A methionine on a helix near the end of the target's chain offered a binder something greasy to hold, with hydrophobic neighbors, several charged side chains and a strand edge close by. The target was an RNase E/G thioredoxin-like domain-containing protein from a marine sediment metagenome, and its partner was an 83-residue helical minibinder.

Target sequence: MLRTSCSYCSGTGRVLSAETVSNMVLRKLEELCNTSRAEAVLLGVHPKVEENLSGAKMLLVKQLEKKGRKTIYIKSSKNIHIERIDVVAVGRLKEIKKIKQMFK

Starting binder: QSFRSAVRRAERVFRRAMRETGASARDRRRLARAIRRTQRRGRASERDFDTLMSLASKLIKANPDLHDEIMRAMIGLVNAQNQ

All structures and binding effects here were computed by a structure prediction model, and none was measured in a lab. Each design was made from the current lead, the best binder so far, beginning with this one. Mutations always refer to the binder, while residues numbered 88 and above belong to the target.

The first design combined I60V and M71H. I60, on helix 3, only grazed target M102, while M71, on helix 4, rested against I99 and M102. Predicted binding was weaker. H71 kept those partners, reached F103 and hydrogen-bonded to the I99 backbone. A polar ring may have suited this greasy patch poorly, though I60V could also have contributed.

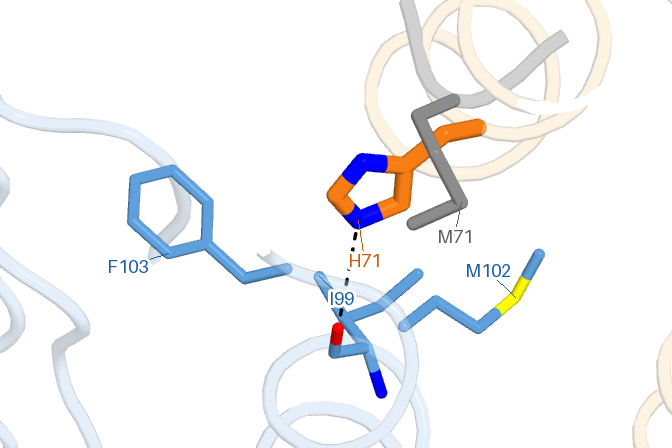
M71H beside target I99, M102 and F103, with the old side chain gray, the new one orange and target residues blue. These views use one predicted model apiece and draw its polar contacts as dashes; the text follows the consensus of the predictions, so the two can differ.

Next came R43L with I60T. Loop residue R43 sat near the similarly charged target R92, and I60 brushed M102. The design ranked about the same, and the current lead stayed. L43 made no lasting contact, T60 still brushed M102, and binder E46 stopped packing against K94. Any relief from charge repulsion was apparently small or offset.

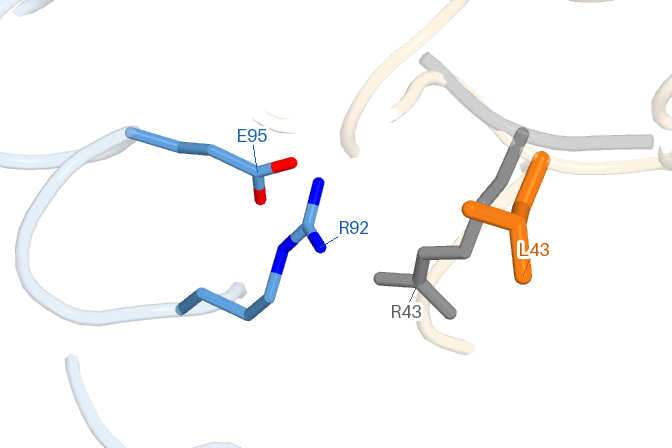
R43L near target R92 and E95.

M53Q and I60L both changed helix 3, where M53 lay against target K98 and M102 and I60 skimmed M102. This pair ranked worse. L60 behaved much like I60, but Q53 lost M102, and binder M71 lost I99. Poorer hydrophobic packing around the polar glutamine was a plausible cause.

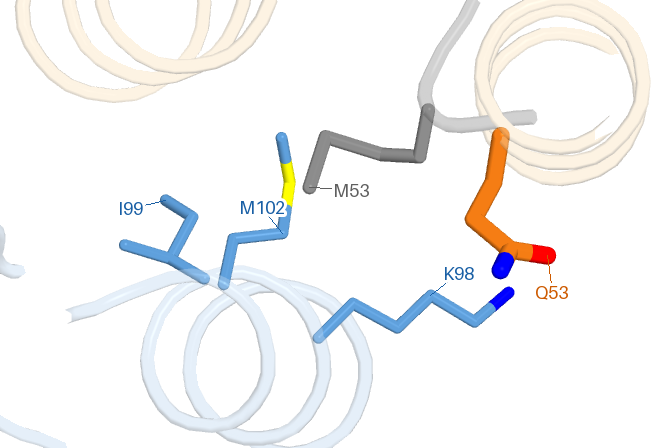
M53Q with target K98, I99 and M102.

E46D shortened a helix 3 side chain that packed and formed a salt bridge with target K94, while G76A altered a helix 4 position with no steady contact. Predicted binding was stronger, making this the current lead. D46 paired with R92 instead. The gain could have come from that switch, from alanine's greater preference for helices, or both.

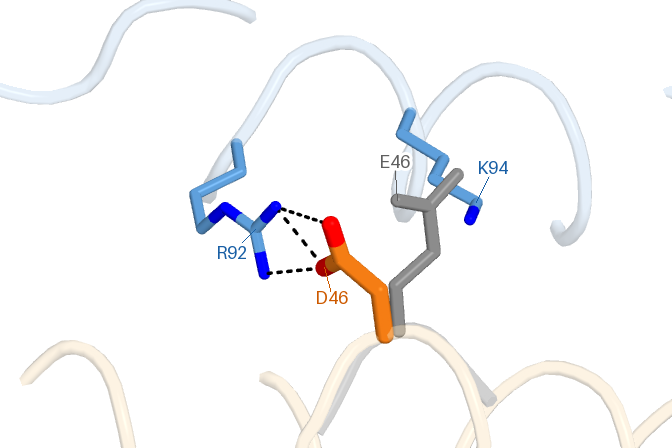
E46D with target R92 and K94.

I75M replaced a helix 4 isoleucine nestled against target V88 and I99. It ranked worse. Methionine touched the same residues, so the contacts did not explain the drop. Its more flexible chain may have been costlier to hold in place.

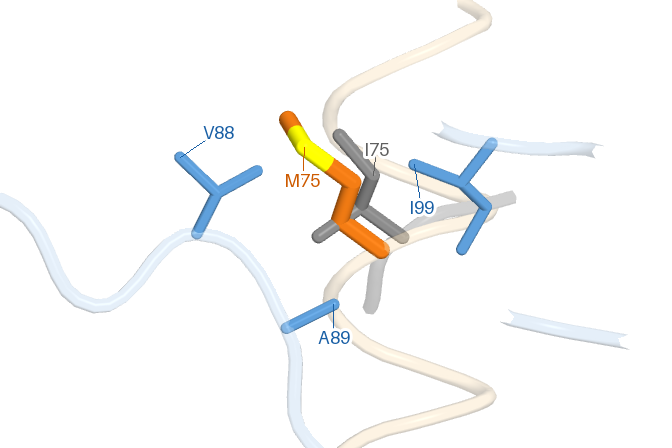
I75M beside target V88, A89 and I99.

V78W and N79P changed neighbors on helix 4. V78 leaned on target E95 and I99, while N79 touched A89 and hydrogen-bonded to the backbone of V88 and V90. The design ranked far worse, and the model could not place it reliably. Proline cannot donate hydrogen bonds and tends to break helices, and tryptophan may have been too bulky.

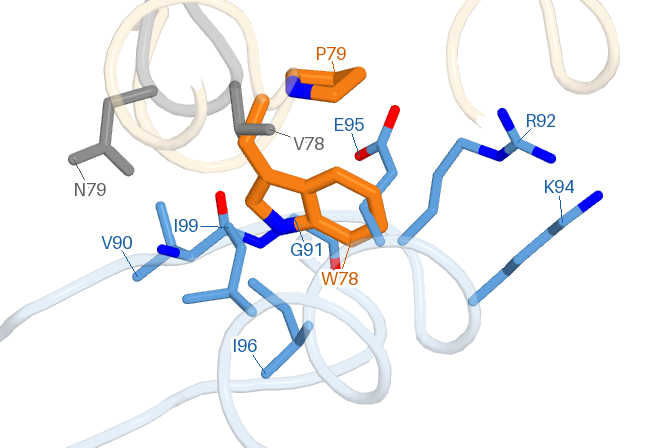
V78W and N79P laid onto the earlier design's pose, near target V90, E95 and I99.

D50A and N82M came together. In the current lead, D50 on helix 3 formed salt bridges with target K94 and K98, and N82, at the end of helix 4, lay against V90 and G91. Predicted binding was far weaker, with no dependable binding arrangement. Removing the acid that faced those lysines probably hurt, though its share could not be separated.

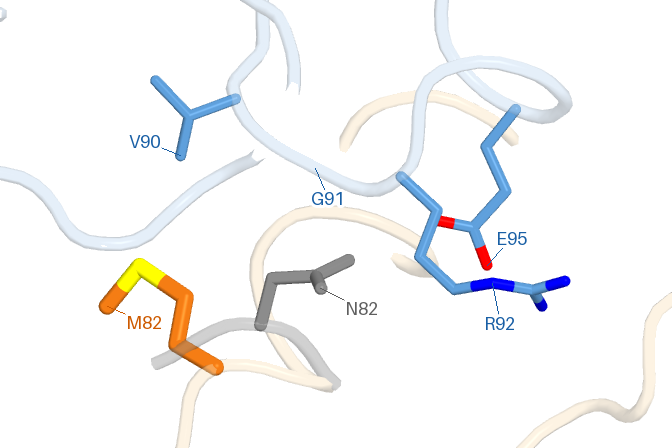
N82M laid onto the earlier design's pose, near target V90, G91, R92 and E95.

I75L swapped the isoleucine against target V88 and I99 for its isomer. The result ranked far worse. L75 kept both partners and added F103, while binder H67 lost K104. Those shifts hardly explained so large a fall, which suggested that the position of the side chain's branch mattered.

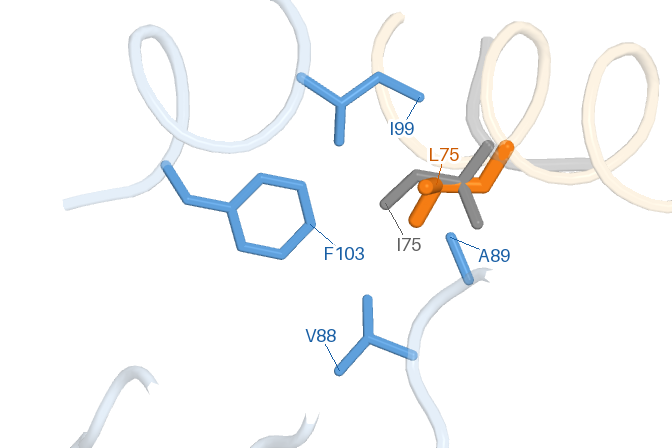
I75L with target V88, A89, I99 and F103.

S57K and H67F flanked target M102. S57 on helix 3 scarcely reached it, while H67 on helix 4 hydrogen-bonded to its backbone and touched K104. The pair ranked better and joined E46D and G76A in the current lead. K57 now packed against M102, F67 covered M102 and F103, and binder I75 also reached F103. Fuller burial of this hydrophobic patch likely helped, although neither mutation was tested alone.

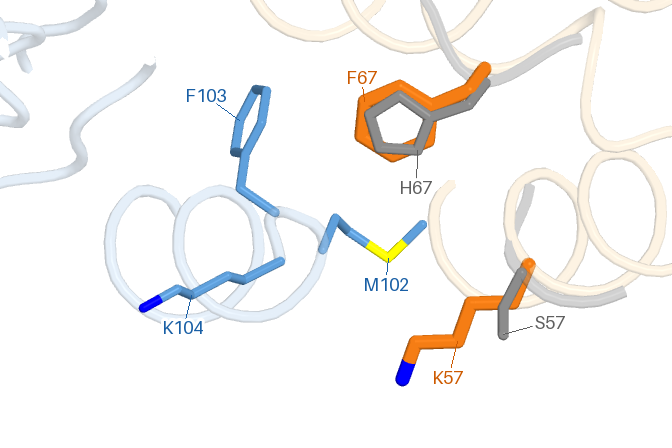
H67F and S57K around target M102, F103 and K104.

Another design paired I60V, at the fringe of target M102, with Q81R, replacing a helix 4 glutamine hydrogen-bonded to E95. Predicted binding became far weaker. V60 lost steady contact, and R81 formed a salt bridge with E95 but approached the positive R92. Binder A44 lost its backbone hydrogen bond to R92, and N82 traded V90 for E95. Repulsion may have outweighed the new salt bridge.

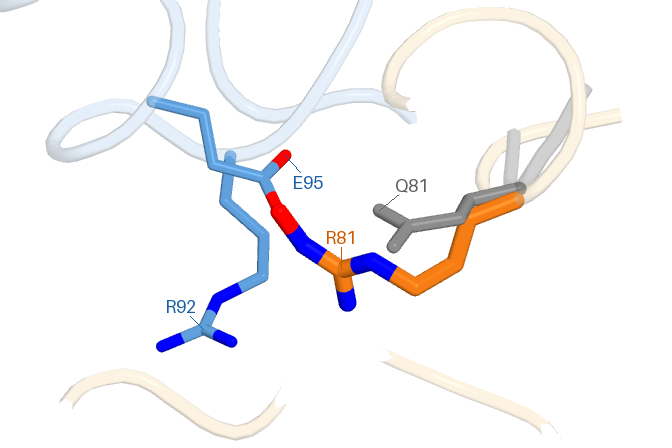
Q81R with target R92 and E95.

F67M and N82L changed the ring covering target M102 and F103 and the asparagine that touched V90 and G91 and hydrogen-bonded to the V90 backbone. This design ranked far worse. M67 retained only F103, and L82 kept its packing without the hydrogen bond. Either loss could have been responsible.

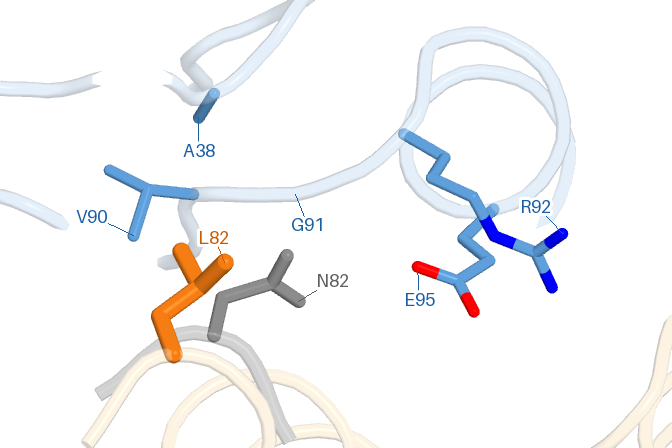
N82L near target V90, G91, R92 and E95.

K57P replaced the helix 3 lysine lying against target M102. Far weaker predicted binding followed. Proline still touched M102, but binder A44 lost its hydrogen bond to R92, and N82 switched its own from V90 to E95. A distorted helix may have shifted the wider interface.

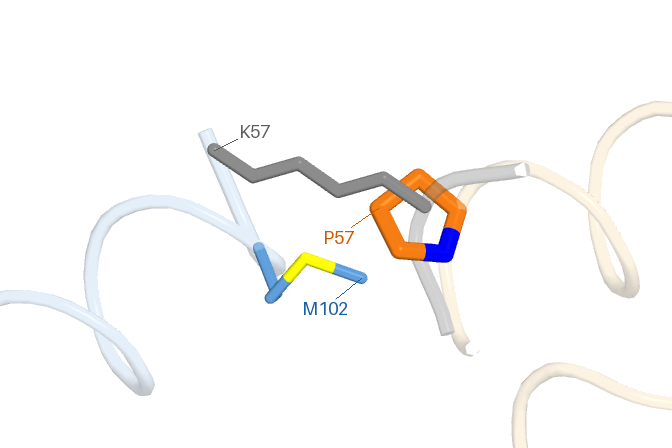
K57P beside target M102.

Q39R altered a helix 2 residue with no stable target contact. The ranking was essentially unchanged, and the mutation was not kept. Arginine found no partner either, presumably because it lay too far from the target.

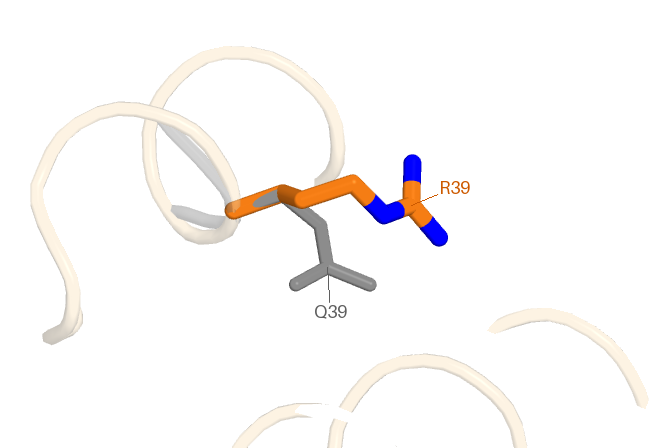
Q39R, with no target residue close enough to be drawn.

D46A and F49D both fell on helix 3, where D46 paired with target R92 and F49 lay across E95 and K98. The design ranked far worse and had no trustworthy placement. Beyond removing an acidic partner for R92, it exchanged a broad packing surface for a negative charge near E95, which was probably unfavorable.

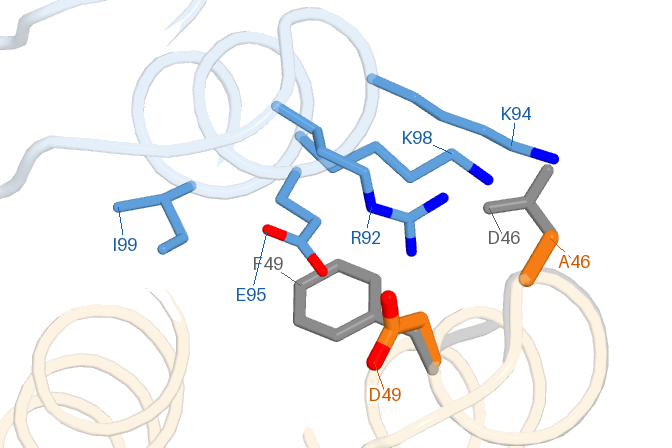
F49D and D46A laid onto the earlier design's pose, near target R92, E95 and K98.

A44G was combined with M53R. The backbone of loop residue A44 hydrogen-bonded to target R92, and M53 contacted K98 and M102. Predicted binding was far weaker, leaving the bound position uncertain. Arginine may have been repelled by K98, and glycine may have loosened the loop.

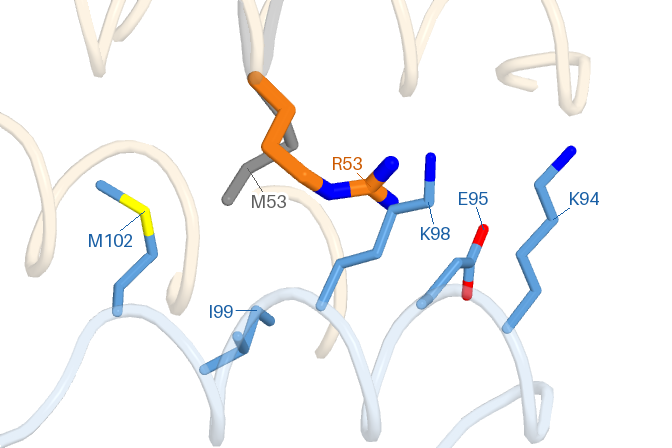
M53R laid onto the earlier design's pose, near target K98, I99 and M102.

K57Y and I75F introduced aromatic rings where K57 met target M102 and I75 met V88, I99 and F103. They ranked far worse, and no convincing complex emerged. Crowding at position 75 would fit its earlier sensitivity to shape, though tyrosine might also have interfered.

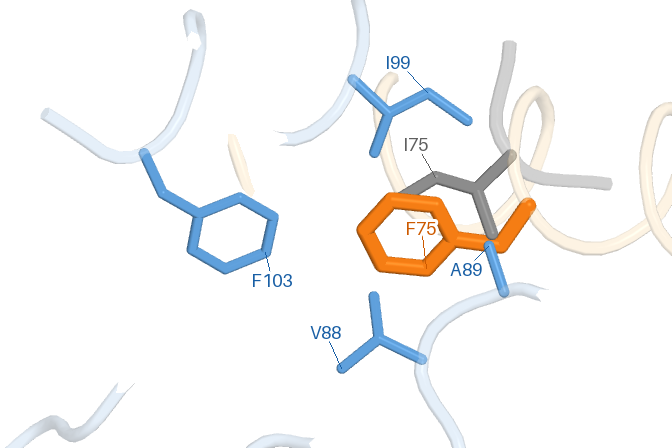
I75F with target V88, A89, I99 and F103.

N82H replaced the asparagine that rested on target V90 and G91 and hydrogen-bonded to the V90 backbone. Predicted binding held about level, so the current lead kept N82. Histidine preserved the packing and hydrogen-bonded to E95 instead, seemingly an even trade.

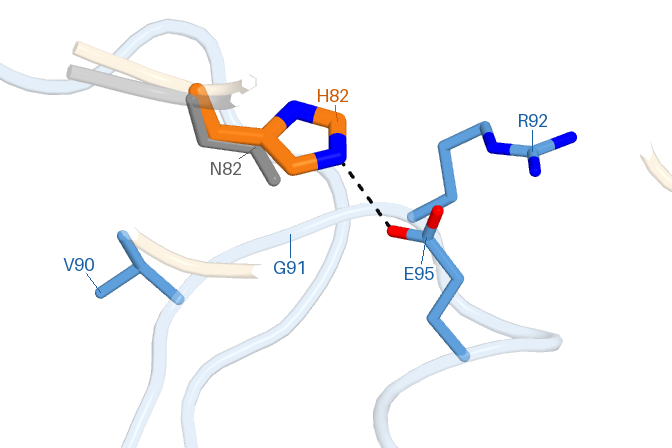
N82H near target V90, G91, R92 and E95.

Q81M removed the helix 4 amide that hydrogen-bonded to target E95. It ranked better and became the current lead. M81 only grazed E95, but binder R43 formed a salt bridge with that glutamate, N82 left V90 to hydrogen-bond to it, and M53 reached I99. Binder A44 lost its bond to R92. The benefit probably came from this rearrangement more than from methionine's own contact.

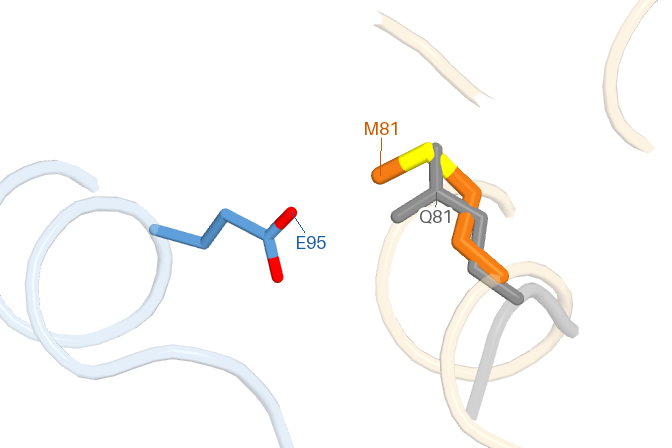
Q81M beside target E95.

That design was the best overall. Carrying E46D, S57K, H67F, G76A and Q81M, it ranked far better than the start and had a confidently predicted interface.

Final binder: QSFRSAVRRAERVFRRAMRETGASARDRRRLARAIRRTQRRGRASDRDFDTLMSLAKKLIKANPDLFDEIMRAMIALVNAMNQ

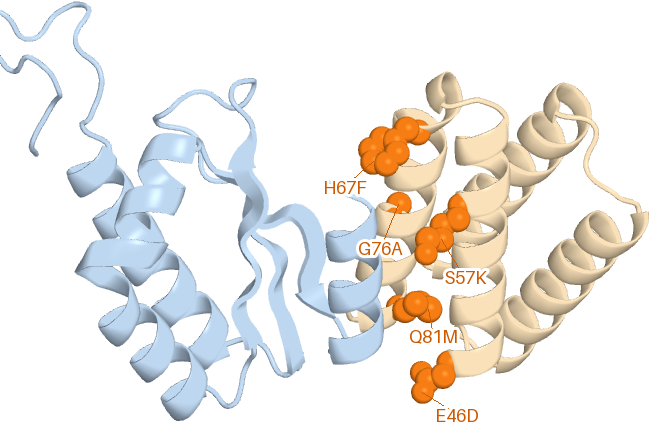
The whole final complex, with the target pale blue, the binder pale orange and side chains that differ from the start as orange spheres.

Against this target, the predictions favored close hydrophobic cover over V88, I99, M102 and F103. The binder supplied it with methionines at 53 and 71, an aromatic ring at 67, the long stem of K57, and the beta-branched I75 and V78. Shape appeared especially important at 75, where even leucine and methionine ranked worse.

Around that core, the favored design laid F49 across target E95, K98 and I99 and used the N79 amide to hydrogen-bond to the strand edge. Acidic D50 faced target K98, while basic R43 and polar N82 met E95, with neutral methionine preferred nearby at 81. Histidine served about equally well at 82. D46 was retained, though its salt bridge was not among the final contacts.

The predictions argued against proline in the contacting helices. With less certainty, because the mutations came in pairs, they also disfavored polar or charged replacements at 49, 53 and 71, bulky rings at 75 and 78, arginine at 81, and nonpolar residues at 50 and 82. An added contact was not enough by itself, as several designs gained one and still ranked worse.